Researcher: The target is a head-tail adaptor protein from Listeria, or possibly one domain of it. Its sequence is: MPKVTTNSRKWKAEVMNRVQTIDNNDRPVTTYTFSRIAYYKTLGVTSTEKYQSAKESSEVVKRINIALDNRINTKDFGIRIGEQMYNIERIWTDDDQREMELSLSYVD

The starting binder, a helical miniprotein of 69 residues, is: NEEERDENEFLIYRAAQYFLLYIEEAGSADYREDFEYGARLVRRLRRKVPAENELMRELFAVLRRAERV

Predicted complex (target, then binder):
């Protein structure tokens, strides 16, 4: 099964655990550890969503659609696509279609 | 055509994802709808993609794993 679940790069996103720890100098450090793969589809980002998100927190630069996974939340998870790490700014779920949408911003 | 082929490949990975989620949760009732949705995707894919396709064979293997949970 490695070819279906592990080797596709075209739609592969990595769901990452967001872990905060303290280094030897008492400074907070955020690290990311791999949780699972999610196969995603890219969605469009509207002008309204860009404007609203930039005003409230961070600009949404990407939206993705993945299979519904109720364990994912904005606080404890991030998304890695290729070498780029993303924060999850908003989650929208569609229980009928068993899908969810993640609005993503760059990790600074 | 190439767009249709890409969409079918995506649906294969999406169907596998639903079965893997069901397997990971040991077949819990909370994920039964995921299994059923994946099964509907497989039925659609069987009409479009030959059964001897390598990705379809891998998908069928994941489906069989999900059925044994």
């Amino acid at each position: 099964m490695p070819k279906v679940t592990t080797n596709s790069r075209k739609w592969k996103a990595e769901v990452m655990n967001r872990v905060q720890t303290i280094d030897n100098n008492d400074r907070p450090v955020t690290t990311y550890t791999f949780s699972r793969i999610a196969y995603y589809k890219t969605l469009g980002v509207t002008s309204t969503e860009k404007y609203q998100s930039a005003k409230e927190s961070s600009e949404v630069v990407k939206r993705i659609n993945i299979a519904l996974d109720n364990r994912i939340n904005t606080k404890d998870f991030g998304i890695r696509i290729g070498e780029q790490m993303y924060n999850i700014e908003r989650i929208w779920t569609d229980d009928d279609q068993r899908e969810m949408e993640l609005s993503l911003s760059y990790v600074d | 055509n190439e767009e249709e082929r890409d969409e079918n490949e995506f649906l294969i990975y999406r169907a596998a994802q639903y079965f893997l989620l069901y397997i990971e949760e040991a077949g819990s009732a909370d994920y039964r709808e995921d299994f059923e949705y994946g099964a509907r995707l497989v039925r659609r894919l069987r009409r479009k993609v030959p059964a001897e396709n390598e990705l379809m064979r891998e998908l069928f293997a994941v489906l069989r794993r999900a059925e044994r949970v």

Where does it sit?

Modeller: Across the target strands carrying Arg36 to Lys41 and Asn65 to Ala67. The site also takes in the helix bearing Trp11 and the stretch from Asp96 to Glu99. Every verdict on binding comes from a prediction, as does every structure; nothing is measured. Each round is compared with the best design so far, the reference.

Researcher: The first round puts glutamate in place of Asp34, which sits on the binder's second helix and forms a salt bridge with target Arg98. Does binding go down?

Modeller: No, it is predicted to stay level. Glutamate keeps the bridge, and binder Tyr37 gains a hydrogen bond to target Gln97. Either length of acid seems to fit. Asp34 stays.

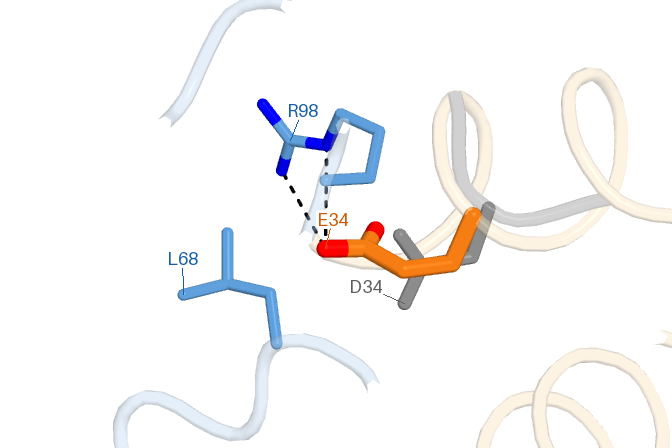
Glutamate in place of Asp34 near target Leu68 and Arg98, with the old side chain gray, the new one orange and target residues blue. In every panel, a dashed line is a polar contact in that particular model; a bond that most other predictions lack is treated as absent in the text.

Researcher: Take glutamate in place of Tyr13, on the first helix, where the ring rests against target Val4, Trp11 and Tyr39. Would that bind better or worse?

Modeller: Worse than the reference, by prediction, so Tyr13 stays. The variant has no reliable modelled placement, but a charged group probably suits that largely nonpolar patch less than a ring does.

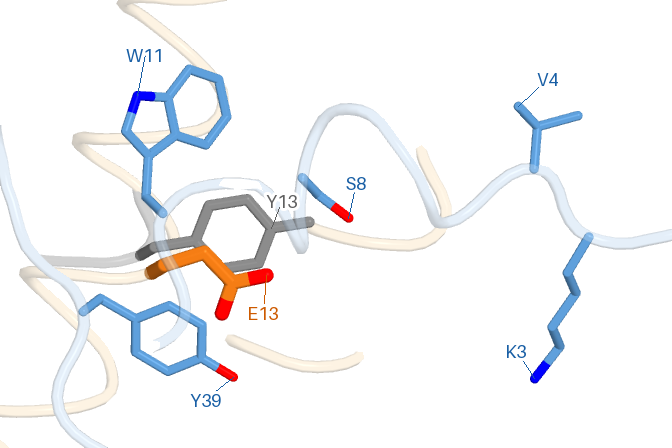
Glutamate in place of Tyr13, with target Val4, Trp11 and Tyr39.

Researcher: Binder Arg14, next along, hydrogen-bonds to the backbone of target Tyr39 and Asn65 and to the Asn65 side chain. It also lies against Ile66 and Ala67 and pairs with Glu99. Is methionine in place of Arg14 likely to make the binder stickier?

Modeller: No, it is predicted to be far less sticky, and no dependable pose emerges. Methionine resembles arginine's greasy stem but lacks the charged, hydrogen-donating tip, which is probably the costly loss.

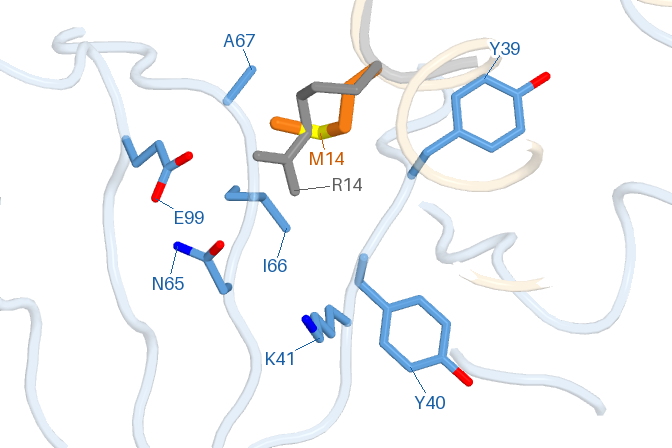
Methionine in place of Arg14, with target Tyr39, Asn65 and Glu99.

Researcher: With tryptophan in place of Arg14, amid those same partners, does the binder still hold on as well?

Modeller: No, it is expected to hold on less well. The ring lies against target Tyr39, Lys41, Asn65, Ile66, Ala67 and Glu99, but the hydrogen bonds and salt bridge are gone, and binder Tyr37 loses its packing with target Gln97 and Arg98. Bulk seems only a partial substitute for the polar network. Arg14 stays.

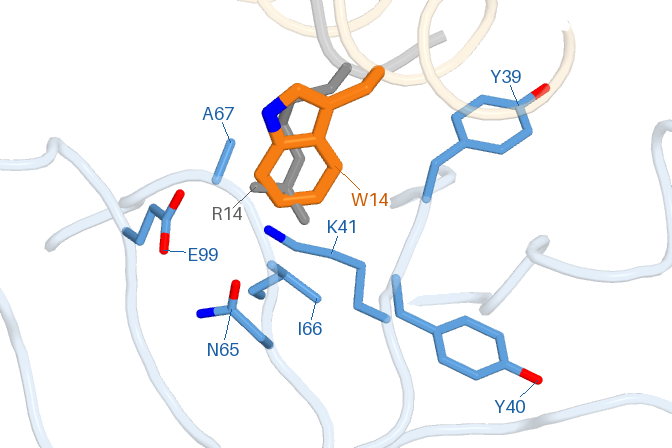
Tryptophan in place of Arg14, with target Tyr39, Lys41, Asn65 and Glu99.

Researcher: Phe10, on the binder's first helix, nestles against target Trp11, Tyr40 and Lys41. With glutamate in place of Phe10, does binding drop?

Modeller: Yes, predicted binding drops steeply, and Phe10 is retained. The modelled arrangement is too uncertain to read contacts from. Although target Lys41 offers an opposite charge, this spot probably needs nonpolar cover for Trp11.

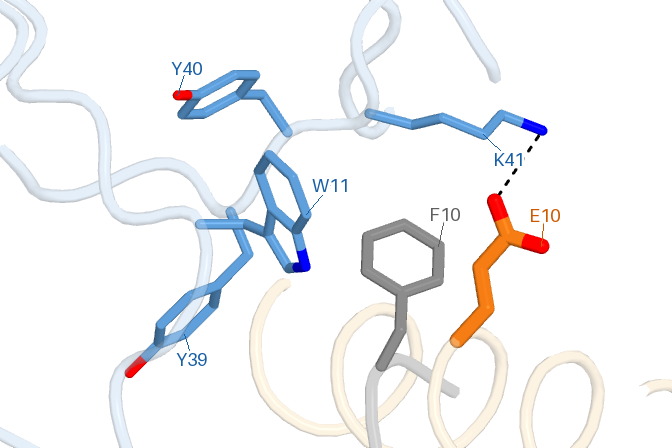
Glutamate in place of Phe10, with target Trp11, Tyr40 and Lys41.

Researcher: Leu59, on the binder's third helix, has no consistent contact with the target. Would phenylalanine in place of Leu59 bind better or worse?

Modeller: Worse, in the prediction, so leucine stays. There is no trustworthy pose, and contacts don't explain the loss. The larger ring might disturb how the binder's own helices fit together.

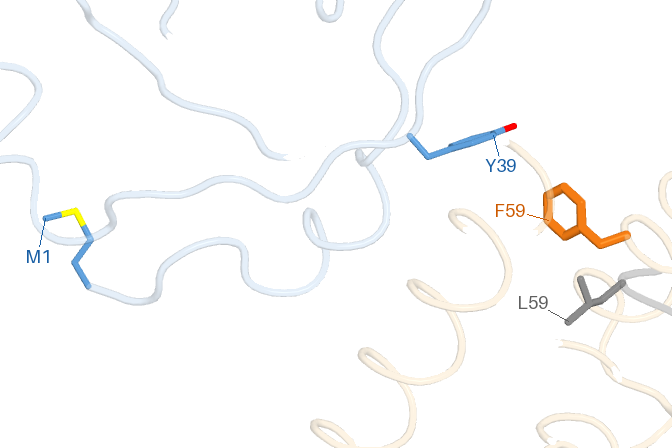
Phenylalanine in place of Leu59, with target Met1 and Tyr39.

Researcher: On the same helix, Leu55 only grazes target Lys3 and Val4. Is glutamate in place of Leu55 likely to make the binder stickier?

Modeller: No, computed binding is about unchanged. Glutamate brushes target Thr5 and Thr6 instead, and binder Tyr37 slips off target Gln97. The position looks too peripheral to matter much, and the reference stands.

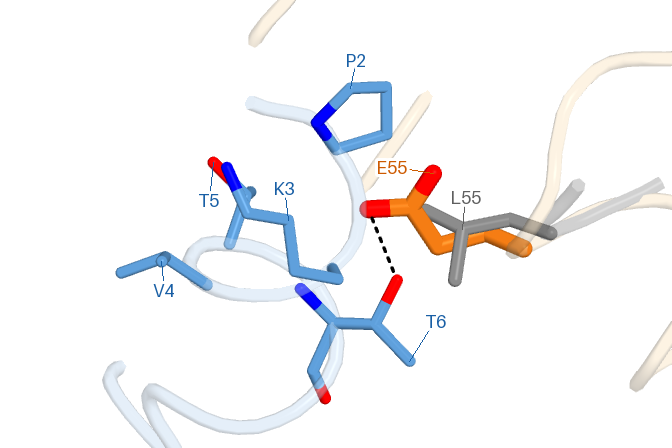
Glutamate in place of Leu55, with target Lys3, Val4, Thr5 and Thr6.

Researcher: Tyr18, on the binder's first helix, leans on target Ala67 and Arg98 and hydrogen-bonds to the Arg98 backbone. With arginine in place of Tyr18, does it hold on as well?

Modeller: No, its predicted hold is weaker. Yet arginine keeps those contacts, adding a hydrogen bond to the backbone of target Gln97 and a salt bridge with Glu99, so the contacts don't account for it. Perhaps another positive charge sits poorly near target Arg98 and binder Arg14. Tyr18 stays.

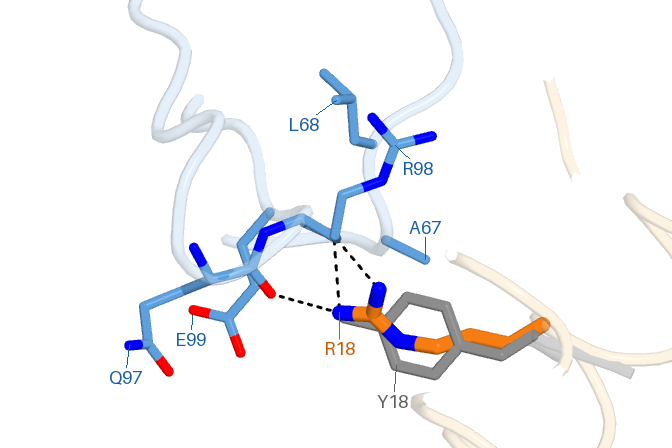
Arginine in place of Tyr18, with target Ala67, Gln97, Arg98 and Glu99.

Researcher: Its neighbour Gln17 hydrogen-bonds to the backbone of target Ile37 and touches Tyr39. With aspartate in place of Gln17, does binding go down?

Modeller: No, it is predicted to go up instead, and this variant becomes the reference. Aspartate still touches target Tyr39 and now hydrogen-bonds to that residue's backbone. A short acid is a good acceptor for a backbone NH and has little flexibility to lose, which may explain the gain.

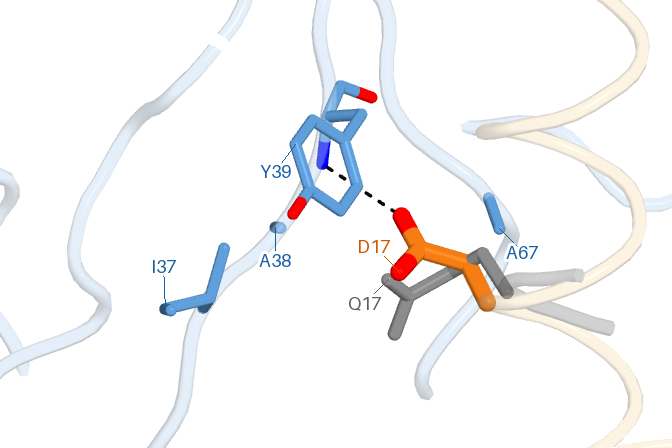
Aspartate in place of Gln17, with target Ile37, Ala38 and Tyr39.

Researcher: Back on the second helix, Asp34 pairs with target Arg98. Would threonine in place of Asp34 bind better or worse than the new reference?

Modeller: Better, by prediction, so Thr34 is carried forward with Asp17. A hydrogen bond to target Arg98 replaces the salt bridge, and binder Tyr37 gains one to target Gln97. That Tyr37 bond also appears with glutamate at 34, without benefit, so it is unlikely to be the whole reason. A compact, neutral polar group may simply fit better here.

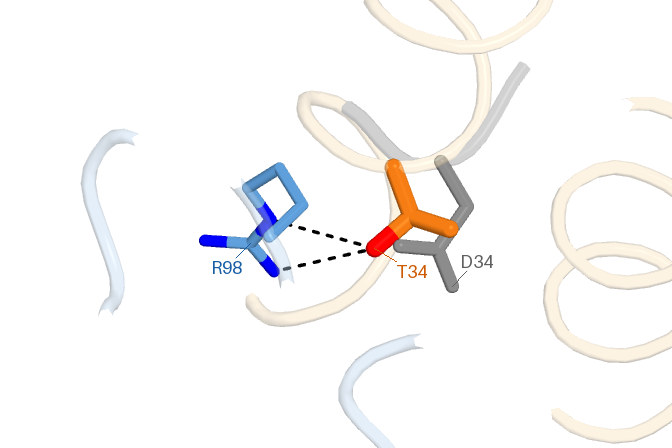
Threonine in place of Asp34, with target Arg98.

Researcher: Binder Asp17 hydrogen-bonds to the backbone of target Tyr39. Is serine in place of Asp17 likely to make the binder stickier?

Modeller: No, it is modelled as less sticky. Serine only skims target Tyr39 and Ala67, and the hydrogen bond is lost, probably because the side chain is too short. Asp17 stays.

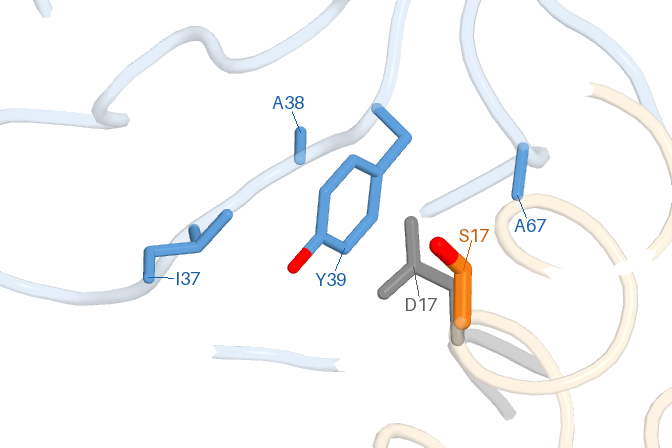
Serine in place of Asp17, with target Tyr39 and Ala67.

Researcher: In this reference, binder Arg14 hydrogen-bonds to target Asn65, lies along Ile66 and Ala67 and pairs with Glu99. With proline in place of Arg14, does the binder hold on as well?

Modeller: No, it is expected to hold on far less well, and it cannot be placed with confidence. Proline offers none of arginine's polar contacts and, lacking a backbone NH, probably distorts the first helix too. Arg14 is kept.

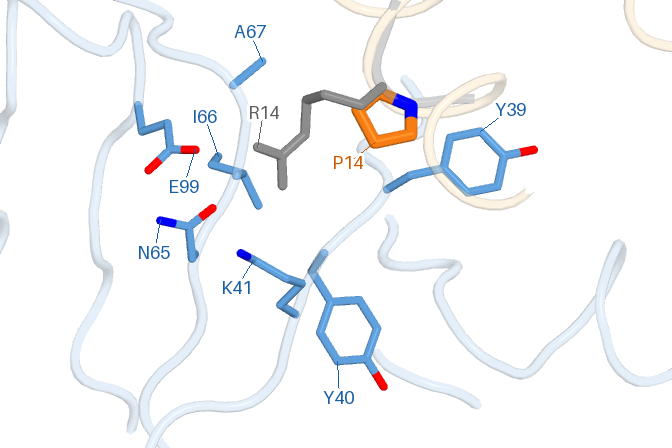
Proline in place of Arg14, laid onto the earlier design's pose, with target Asn65, Ile66, Ala67 and Glu99.

Researcher: Tyr22, on the binder's first helix, makes no lasting target contact. With alanine in place of Tyr22, does binding fall?

Modeller: No, predicted binding rises, and Ala22 joins the reference. Alanine makes no lasting contact either. Elsewhere, binder Asp17 now touches target Ala38 and binder Asp30 pairs with target Arg98, while binder Glu25 loses its salt bridge to target Arg71. The effect looks indirect: a small, helix-favoring residue may let the binder settle differently.

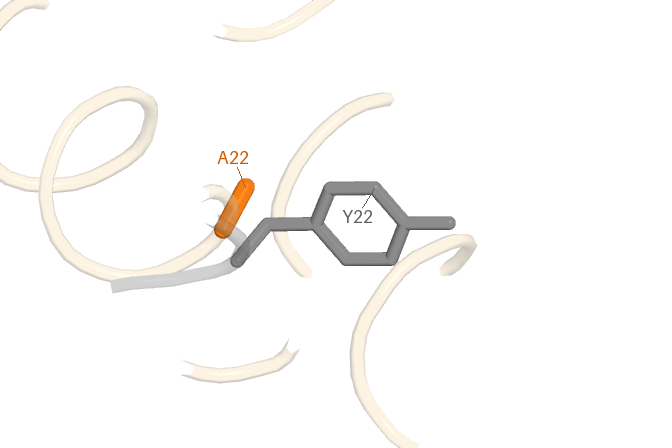
Alanine in place of Tyr22, with no target residue close enough to be drawn.

Researcher: Glu33, on the binder's second helix, rests against target Arg98. Would aspartate in place of Glu33 bind better or worse?

Modeller: Neither; predicted binding is about the same. The shorter acid still reaches target Arg98, so the extra length seems unimportant. Glu33 stays.

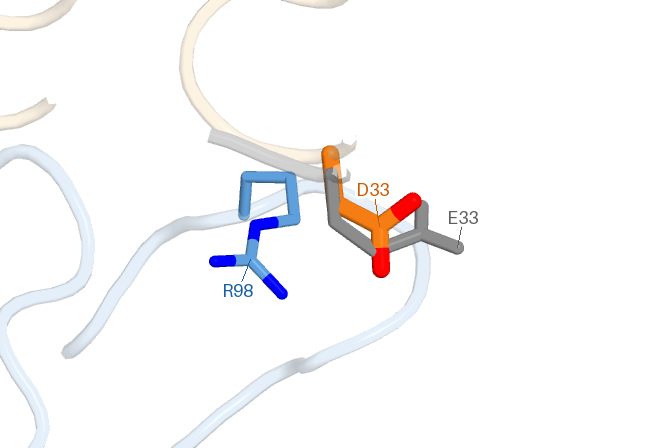
Aspartate in place of Glu33, with target Arg98.

Researcher: Binder Phe10 now contacts target Trp11, Tyr39, Tyr40 and Lys41. Is leucine in place of Phe10 likely to make the binder stickier?

Modeller: No, the prediction is about unchanged, and Phe10 stays. Leucine touches only target Trp11. Binder Arg14 trades packing with target Ala67 for Tyr39 and comes near the like charge of Lys41. Binder Asp17 leaves target Ala38, and binder Tyr37 loses a hydrogen bond to target Gln97. Set beside the glutamate result, this suggests that nonpolar contact with Trp11 matters more than a ring.

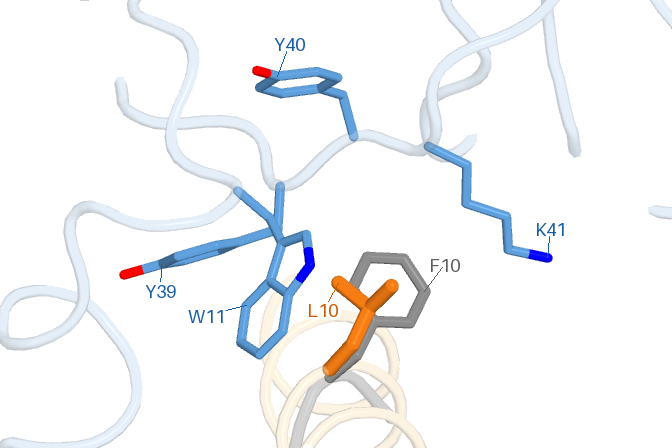
Leucine in place of Phe10, with target Trp11, Tyr39, Tyr40 and Lys41.

Researcher: Glu54, on the binder's third helix, touches target Pro2. With aspartate in place of Glu54, does it still hold on as well?

Modeller: Yes, about as well, by prediction. Aspartate has no steady partner, so that contact near the end of the target chain probably contributes little. The reference is unchanged.

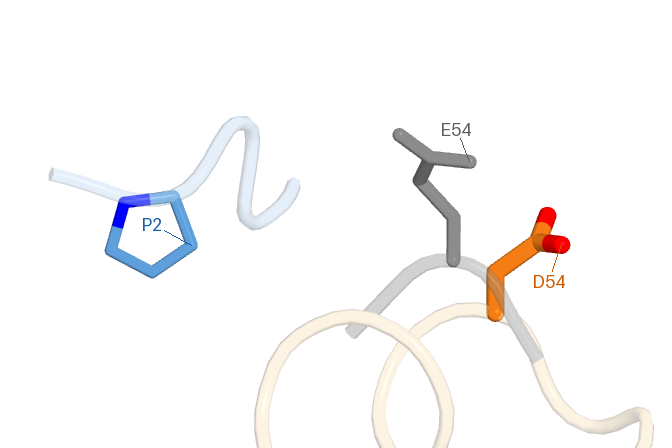
Aspartate in place of Glu54, with target Pro2.

Researcher: Tyr37, on the binder's second helix, lies against target Gln97 and Arg98 and hydrogen-bonds to the backbone and side chain of Gln97. With phenylalanine in place of Tyr37, does binding go down?

Modeller: No, computed binding stays level. The ring keeps its packing while the hydrogen bonds go with the hydroxyl. They may be worth little more than the bonds to water that they displace. Tyr37 stays.

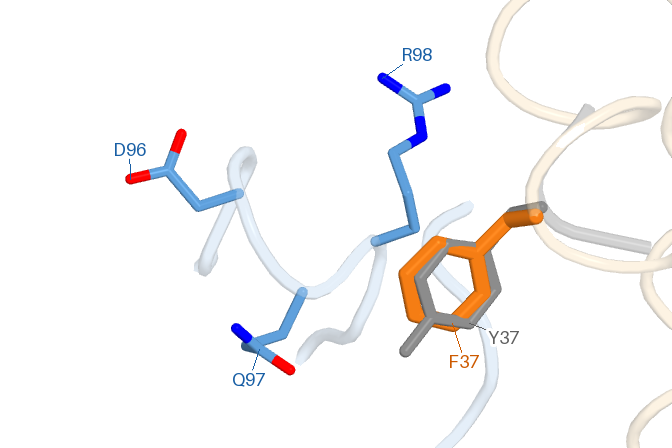
Phenylalanine in place of Tyr37, with target Asp96, Gln97 and Arg98.

Researcher: Asp30, on that same helix, forms a salt bridge with target Arg98. Would glutamate in place of Asp30 bind better or worse?

Modeller: Neither; the two are predicted to bind about alike. The bridge persists, presumably because these side chains can adjust to the extra length. Asp30 stays.

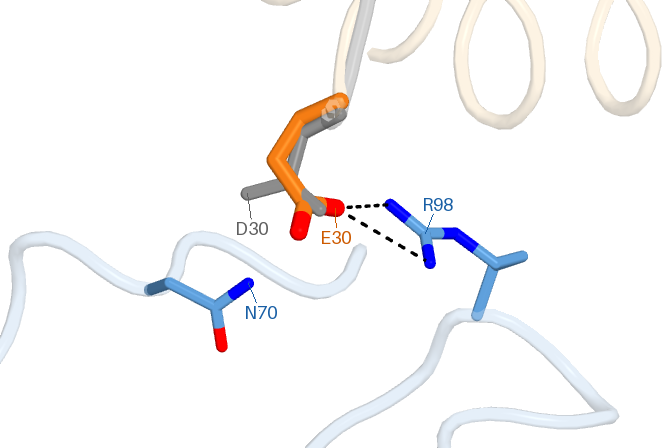
Glutamate in place of Asp30, with target Asn70 and Arg98.

Researcher: Which design ranks highest overall?

Modeller: The one with aspartate in place of Gln17, alanine in place of Tyr22 and threonine in place of Asp34. Its predicted binding is far better than the start's, and its interface is modelled with confidence. Its sequence is: NEEERDENEFLIYRAADYFLLAIEEAGSADYRETFEYGARLVRRLRRKVPAENELMRELFAVLRRAERV

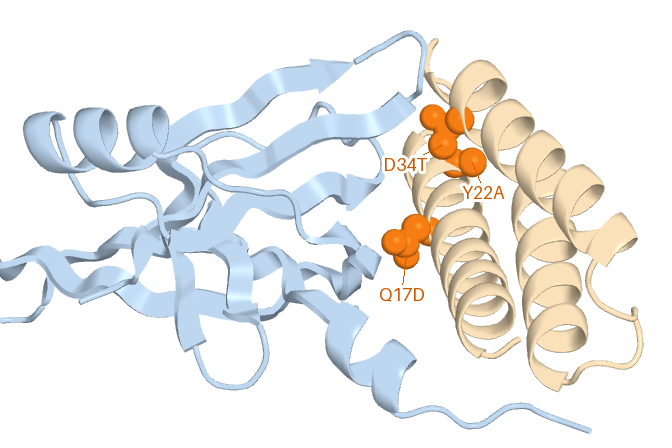
The whole final complex, target pale blue and binder pale orange, with the side chains that differ from the start as orange spheres.

Researcher: What does this target want from a binder?

Modeller: The predictions favor an interface carried by the binder's first helix. At its centre is arginine at 14, hydrogen-bonding to target Tyr39 and Asn65 and pairing with Glu99. Around target Trp11, they favor phenylalanine or leucine at binder position 10 and tyrosine at 13. Aspartate at 17 suits the backbone of target Tyr39, and tyrosine at 18 suits target Ala67 and Arg98. Away from direct contact, alanine is preferred to tyrosine at 22.

The second helix gathers around target Arg98 and appears more tolerant. Either acid serves at 30 and 33, and tyrosine or phenylalanine at 37, while threonine is favored over aspartate at 34. Positions 54 and 55 seem to matter little.

The predictions argue against glutamate at 10 or 13, methionine, tryptophan or proline at 14, serine at 17 and phenylalanine at 59. They also disfavor arginine at 18, where added contacts do not bring better predicted binding.